Mutating a minibinder against a Yatapoxvirus CD200-like protein

The target was the CD200-like protein from Yatapoxvirus: MKLLLLFVSVLTLFNYLQSTSCFVKSFINSLDIKITCTKTSSFNTIIITWKKDNKFIAGYGICGPVISEKFKGKILYVSKSFNESTILIKNVNLFDRGCYTCVFNFLVSKNNEKGVVCLT

The starting minibinder was: GKEERIQEAYDLMVRKYEELNGAENVEPEELRFVKATQKRLAELVVLAQDGELPPKLAGSAEGRRIKRIAKEVAALLAQ

In silico complex, binder last:
Amino acid sequence: MKLLLLFVSVLTLFNYLQSTSCFVKSFINSLDIKITCTKTSSFNTIIITWKKDNKFIAGYGICGPVISEKFKGKILYVSKSFNESTILIKNVNLFDRGCYTCVFNFLVSKNNEKGVVCLT
Amino acid sequence: GKEERIQEAYDLMVRKYEELNGAENVEPEELRFVKATQKRLAELVVLAQDGELPPKLAGSAEGRRIKRIAKEVAALLAQ
């Protein structure tokens, strides 16, 4: 029983550590918002990808940030870190509603960490 | 070591590209992003193995940029 409880506790902790924390920040007198996701794992990130409703919108890697053509002028890539990723969504309106997913792609590929924020 | 980590990162990007290239309705920009990362890592693998860039890149503006990025990537991967 003690070994099983330790095994379950380790598995639970491992699953928790693979979660990414994401939050939204707004600006005074502005329709702009930022979405920031911070990884909780200690694994090294090689690329970060952002998707809106499963469509690629932005990425960050060793070559710097990229923004999808459809979202240039609407979304800005703000952060310059592999441990924290922030995008800015300009002039938010009804068409910006949906779920935004940030994925930290780790050097150990099977342990990717992701977070989701949905604008409603 | 650093060489192994760079090689693992390259292999990851190869697998990511193949996965995306086989999927329906993948955005071209995502493919280009992953491919660009893969190509940069391939250059860093060569640099890590030989300690020098291929002759065509050595002494070029691109070769100098790759060496600067290699320092940054080594620092990143050491974290």

Nothing here was measured experimentally; all structures and binding effects were computational predictions.

With Met13Arg applied, predicted binding was greatly enhanced. On binder helix 1, methionine had rested against target Ile47. Arginine instead met target Ile46 and Leu107 and hydrogen-bonded to the Phe106 backbone. The binder also shifted, bringing its Tyr17 onto target Thr49 and Asn105, so the gain may have owed more to the new pose than to arginine itself. This became the baseline.

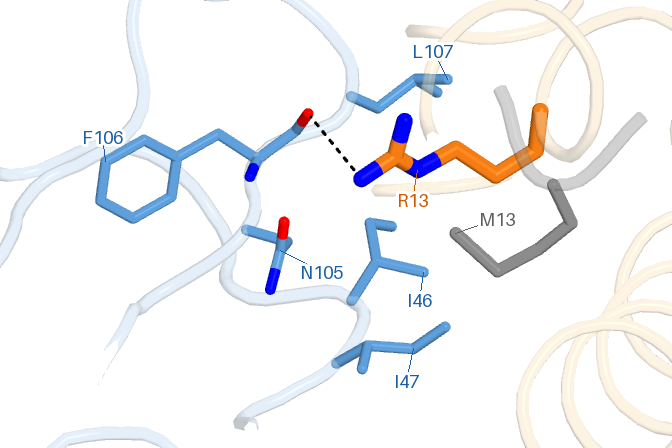
Met13Arg near target Ile46, Ile47, Phe106 and Leu107, with the old side chain gray, the new one orange and target residues blue. Each close-up shows one of several predicted models, with close polar atoms joined by dashes; some don't hold up in repeat predictions, and the text doesn't count them.

What Tyr17Phe, Glu27Ala and Glu72Tyr did together was reduce predicted binding. Binder Phe17 kept tyrosine's packing, but Ala27 lost a hydrogen bond to the target's Phe56 backbone, and Tyr72 lost one to target Asn44. Either loss could have mattered, and the baseline stayed.

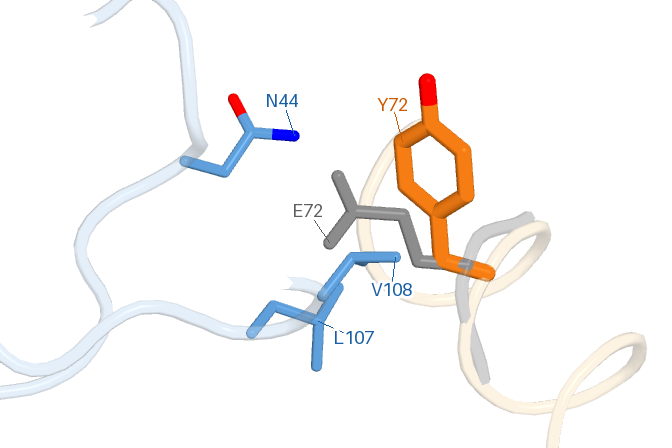
Glu72Tyr beside target Asn44, Leu107 and Val108.

Under Lys16Arg, Thr37Ala and Lys67Arg, computed affinity moved upward. Binder Arg16 settled against target Leu107, which lysine had only grazed. On helix 2, the smaller Ala37 kept target Ile47 but gave up Gly61, which binder Phe33 now reached. Position 67 made no lasting contact either way. No single mutation could be credited, and all three were carried forward.

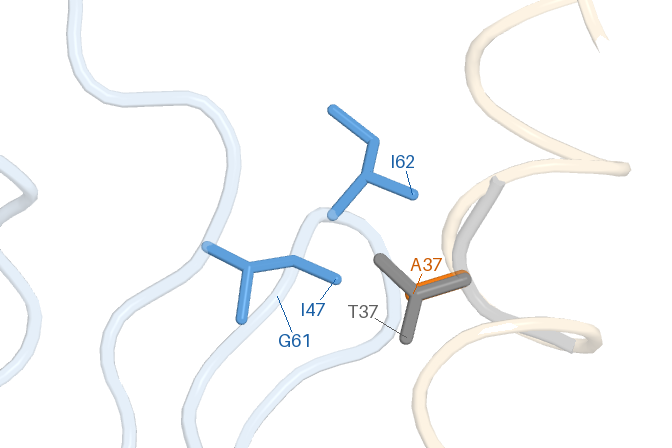
Thr37Ala beside target Ile47, Gly61 and Ile62.

Carrying Glu27Gln, Phe33Asp and Glu62Asp, the binder was predicted to bind far less readily. Its Phe33 had covered a target patch including Ile47, Phe56 and Val66, where a small, charged aspartate would probably fit poorly. The variant could not be placed reliably, so its contacts were unknown.

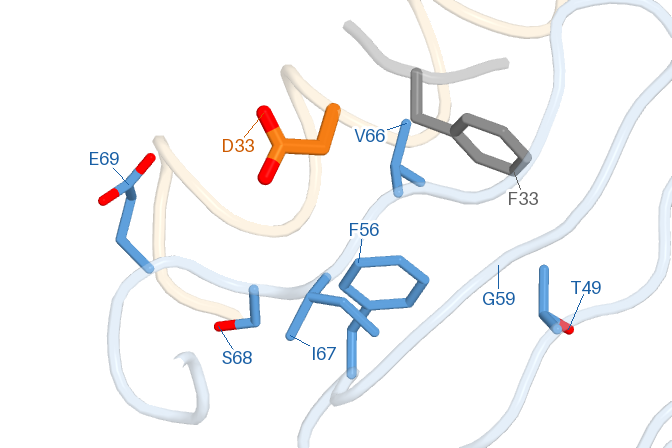
Phe33Asp with target Thr49, Phe56 and Val66.

With Ala37Ser applied, predicted binding was maintained. The serine hydrogen-bonded to the target's Ile62 backbone but lost alanine's packing on target Ile47, apparently an even trade. Alanine stayed.

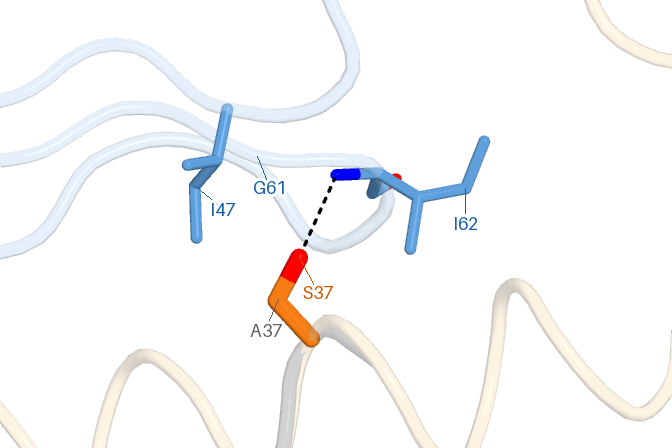
Ala37Ser beside target Ile47, Gly61 and Ile62.

What Ala37Val, Arg40Ala and Ile69Leu did was weaken modelled binding. Binder Val37 added target Gly61, and Leu69 added target Asn44 and Leu107. But Ala40 hardly reached target Ile62 and Cys63, where the long arginine had lain, a loss that may have outweighed those additions.

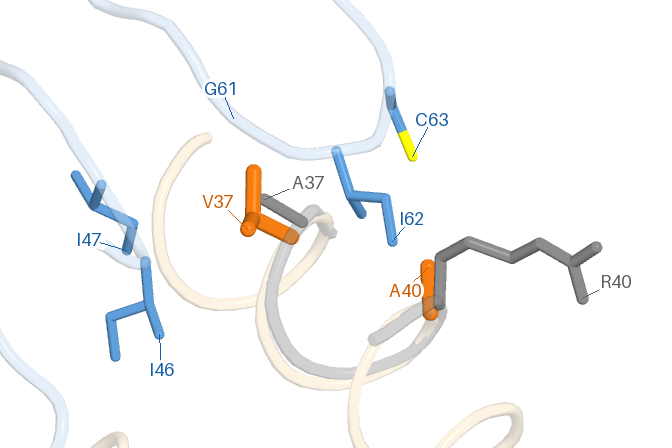
Ala37Val and Arg40Ala near target Ile47, Gly61, Ile62 and Cys63.

Under Arg13Met, a reversion, predicted affinity rose. Arginine had leaned on target Ile46 and Leu107, whereas methionine only brushed Leu107, and binder Tyr17 gained target Ile47. These contacts did not readily explain the gain, but arginine was evidently unnecessary in this background. This became the baseline.

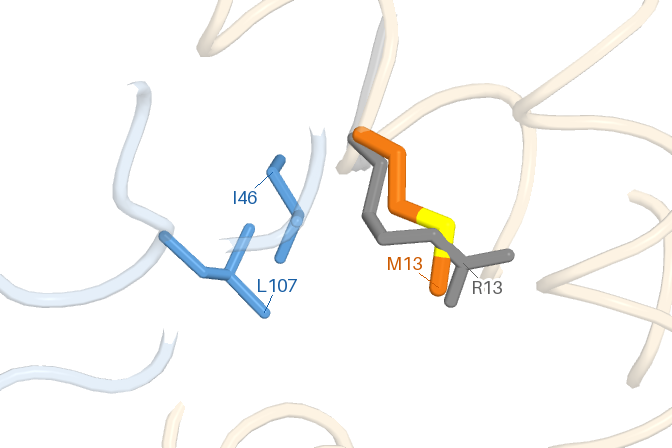
Arg13Met beside target Ile46 and Leu107.

Given Arg65Tyr, the binder was expected to bind about as before. On helix 4, tyrosine preserved arginine's hydrogen bond to the target's Thr45 backbone and its packing against Phe82, while adding Ile62. Both side chains combine reach with a hydrogen-bond donor, which may have made them interchangeable. Arginine stayed.

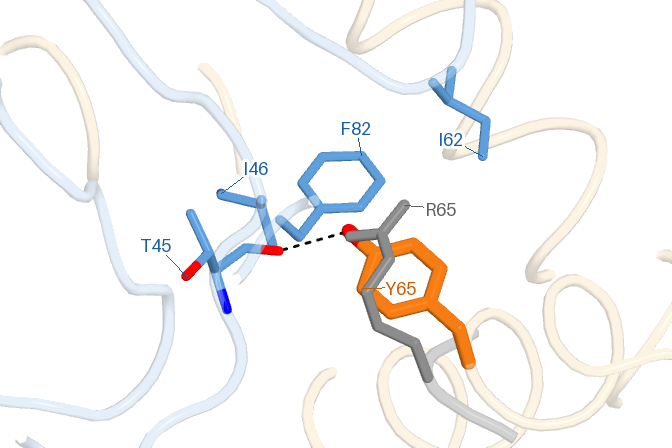
Arg65Tyr near target Thr45, Ile62 and Phe82.

With Gln38Asn applied, computed binding held steady. Both amides merely skimmed target Ile46 and Ile47, so shortening this side chain probably put little at stake. The mutation was not kept.

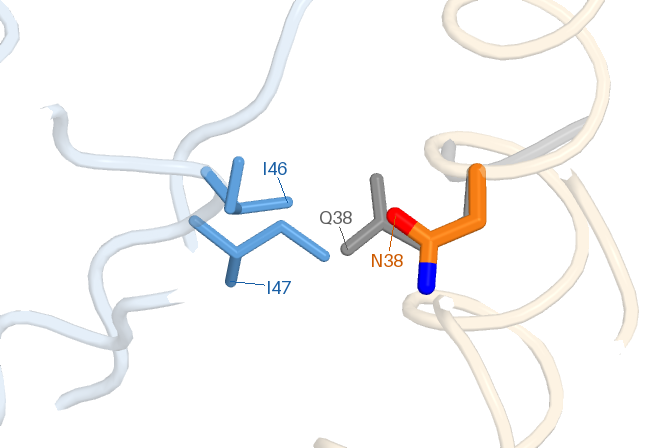
Gln38Asn beside target Ile46 and Ile47.

What Glu30Phe, Leu41Met and Ile69Met did was lower predicted binding. Binder Phe30 lay against target Thr49, Lys51 and Phe56 but could not replace glutamate's salt bridge to Lys51. Binder Met41 moved from target Ile46 to Ile62, and binder Met69 added target Asn44 and Leu107. The lost charge pair was a plausible cause, as was binder Glu29 approaching the similarly charged target Glu69.

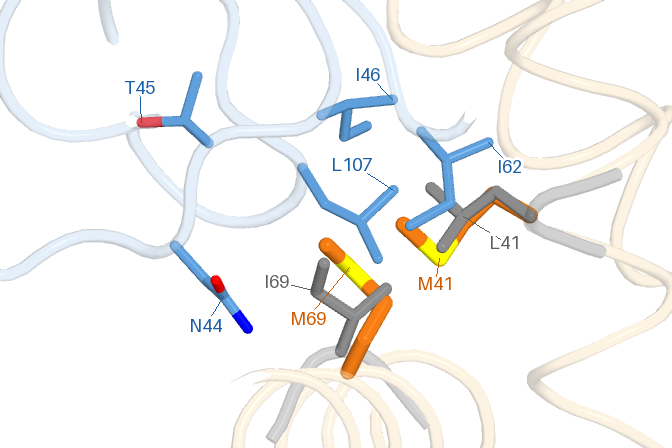
Ile69Met and Leu41Met near target Asn44, Ile46, Ile62 and Leu107.

Under Glu62Lys, modelled affinity fell sharply. The glutamate on helix 4 had rested against target Ile62, while lysine found no stable partner. Charge reversal may have mattered, but the lost contact alone hardly explained so large a drop.

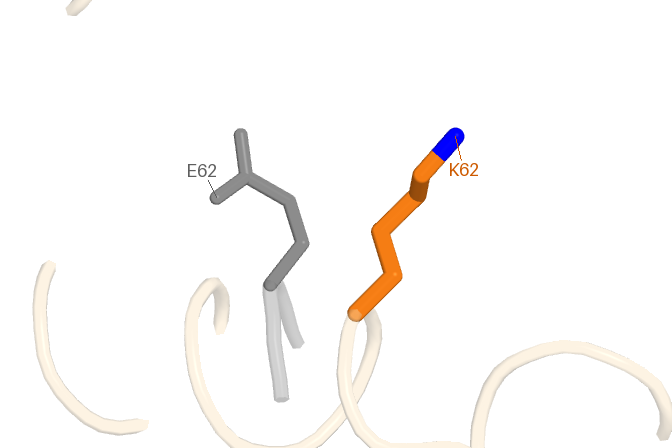
Glu62Lys, with the old binder overlaid on the new pose and no target residue close enough to draw.

Bearing Glu27Asp, the binder was predicted to bind much as before. The shorter loop residue lost contact with target Lys55 and the hydrogen bond to the Phe56 backbone, suggesting that both were dispensable. The baseline was unchanged.

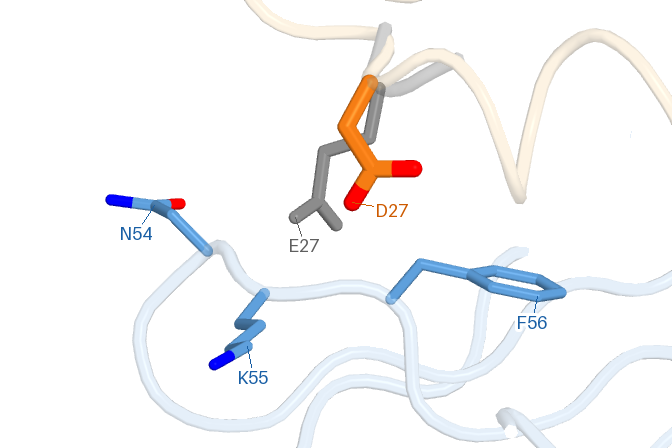
Glu27Asp beside target Asn54, Lys55 and Phe56.

With Phe33Met, Glu62Arg and Leu76Lys applied, predicted binding was greatly reduced, and no trustworthy pose emerged. The binder had lost its aromatic ring at 33, reversed the charge at 62 again, and gained a charge where leucine had met target Leu107 and Val108. Any of these could have contributed.

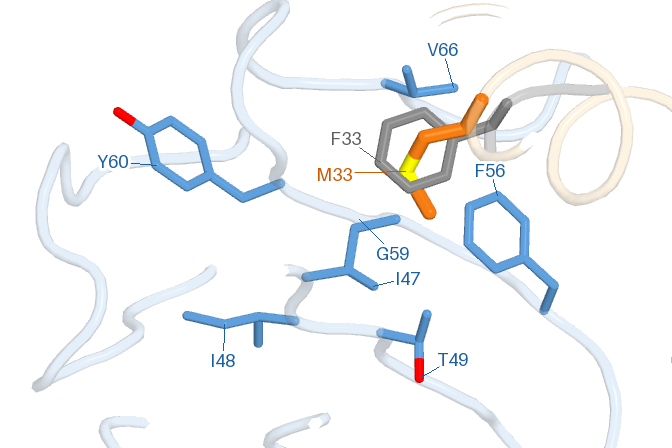
Phe33Met with target Ile47, Phe56, Tyr60 and Val66.

What Leu20Val did, basically, was leave computed binding as it was. The side chain exchanged target Asn112 for Lys110 and Asn111, while binder Asn21 gained a hydrogen bond to target Asn112. This target loop seemed to accept either arrangement, and leucine stayed.

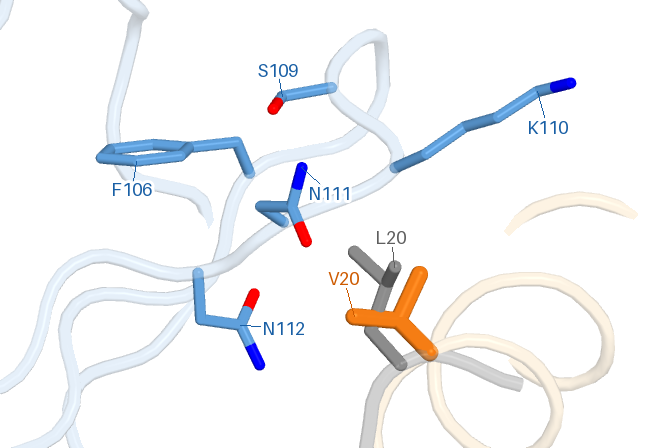
Leu20Val near target Lys110, Asn111 and Asn112.

Under Leu12Val, Arg65Ser and Leu76Tyr, predicted affinity dropped steeply. Binder Val12 still touched target Leu107, but the short Ser65 lost target Thr45 and Phe82. Binder Tyr76 left target Leu107 and Val108 for Asn44, Thr45 and Phe82. The pose shifted, and binder Arg16 lost its hydrogen bonds to the target backbone at Leu107 and Ser109, so the damage probably extended beyond the mutated sites.

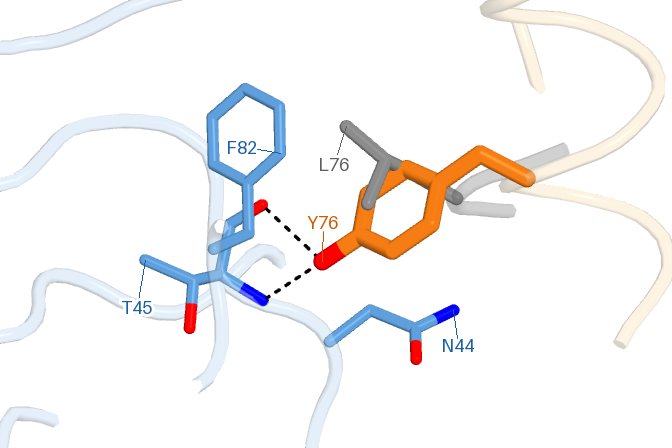
Leu76Tyr near target Asn44, Thr45 and Phe82, with the old binder overlaid on the new pose.

Carrying Glu72Ile, the binder was expected to bind far less readily. Glutamate had hydrogen-bonded to target Asn44 and touched Val108, and isoleucine held neither. The binder moved, and its Arg16 again lost the backbone hydrogen bonds. A shorter, branched side chain may have been unable to span these target loops.

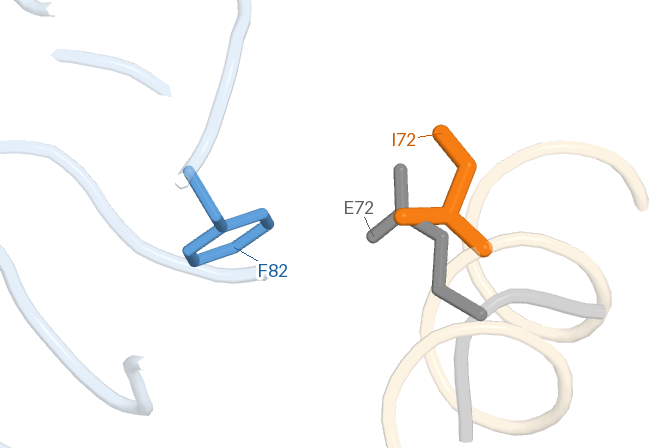
Glu72Ile with target Phe82, the old binder overlaid on the new pose.

With Arg40Gln applied, modelled binding was maintained. Glutamine still lay against target Ile62 and Cys63, suggesting that reach mattered more here than positive charge. The baseline kept arginine.

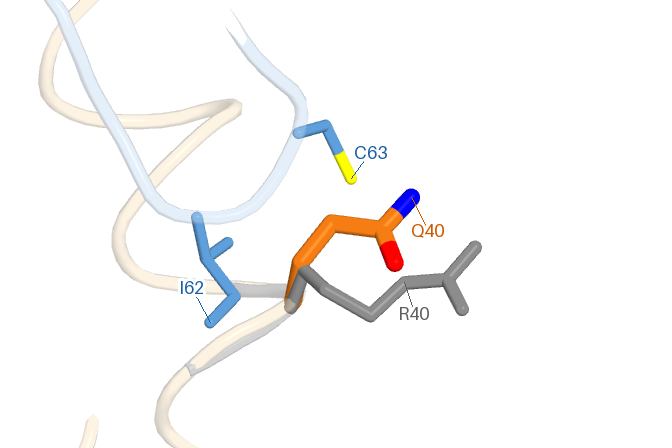
Arg40Gln beside target Ile62 and Cys63.

What Arg16Gln did was leave predicted binding about level. Glutamine reproduced the hydrogen bonds to the target backbone at Leu107 and Ser109, along with the packing on Leu107. A neutral polar side chain apparently sufficed, though it was not adopted.

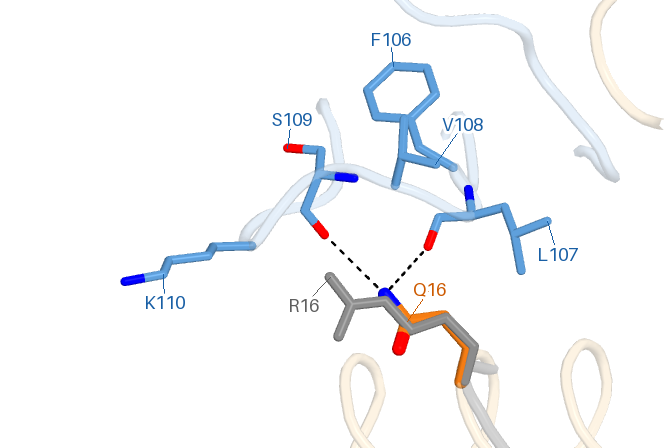
Arg16Gln near target Leu107, Val108 and Ser109.

Under Ala37Arg, Arg68Leu and Glu72Met, computed affinity scarcely moved. Binder Leu68 and Met72 lost their hydrogen bonds to target Asn44 but kept their packing, while binder Arg37 gained bonds to the target backbone at Ile62 and Gly64. These changes may have cancelled, or flexible methionine may have fitted where isoleucine had not. The baseline stayed.

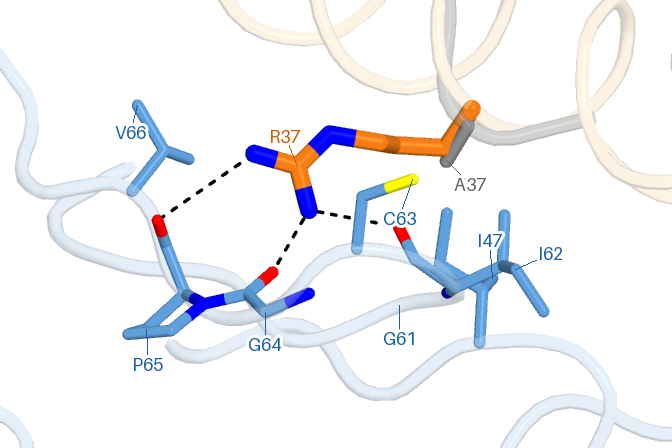
Ala37Arg near target Ile47, Ile62, Cys63 and Gly64.

The best design was therefore the baseline left by the Arg13Met reversion, differing from the start by Lys16Arg, Thr37Ala and Lys67Arg. It had a confidently modelled interface and was predicted to bind far better than the starting binder: GKEERIQEAYDLMVRRYEELNGAENVEPEELRFVKAAQKRLAELVVLAQDGELPPKLAGSAEGRRIRRIAKEVAALLAQ

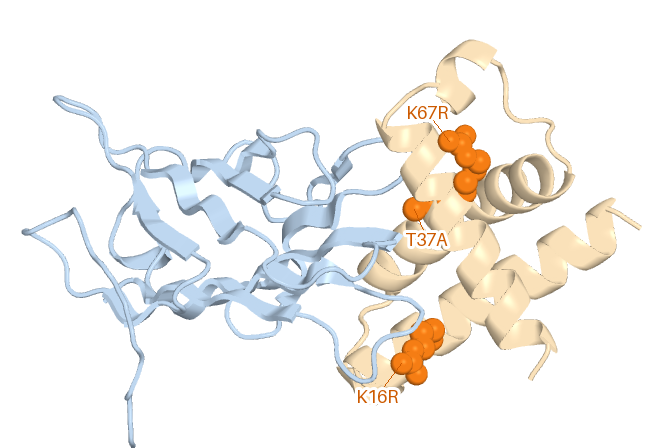
The whole final complex, with the target pale blue, the binder pale orange and side chains that differ from the start as orange spheres.

Overall, the predictions favored a binder that covered the target's strands and held the neighboring loops. On helix 2, that meant aromatic Phe33 over target Ile47, Phe56 and Val66, and acidic Glu30 opposite target Lys51, although neither was mutated alone. Binder position 40 suited a side chain long enough to reach target Ile62 and Cys63, while position 37 accepted alanine or serine. On helix 1, position 16 suited arginine or glutamine, both able to bond to the target backbone at Leu107 and Ser109.

On helix 4, the predictions favored glutamate at 62, a long hydrogen-bond donor at 65, a residue at 72 that reached target Asn44 and Val108, and probably leucine at 76. The clearest choices to avoid were lysine at 62 and isoleucine at 72, followed by combinations that removed the binder's Phe33 ring or Glu30 salt bridge, or pulled its Arg16 off the target backbone.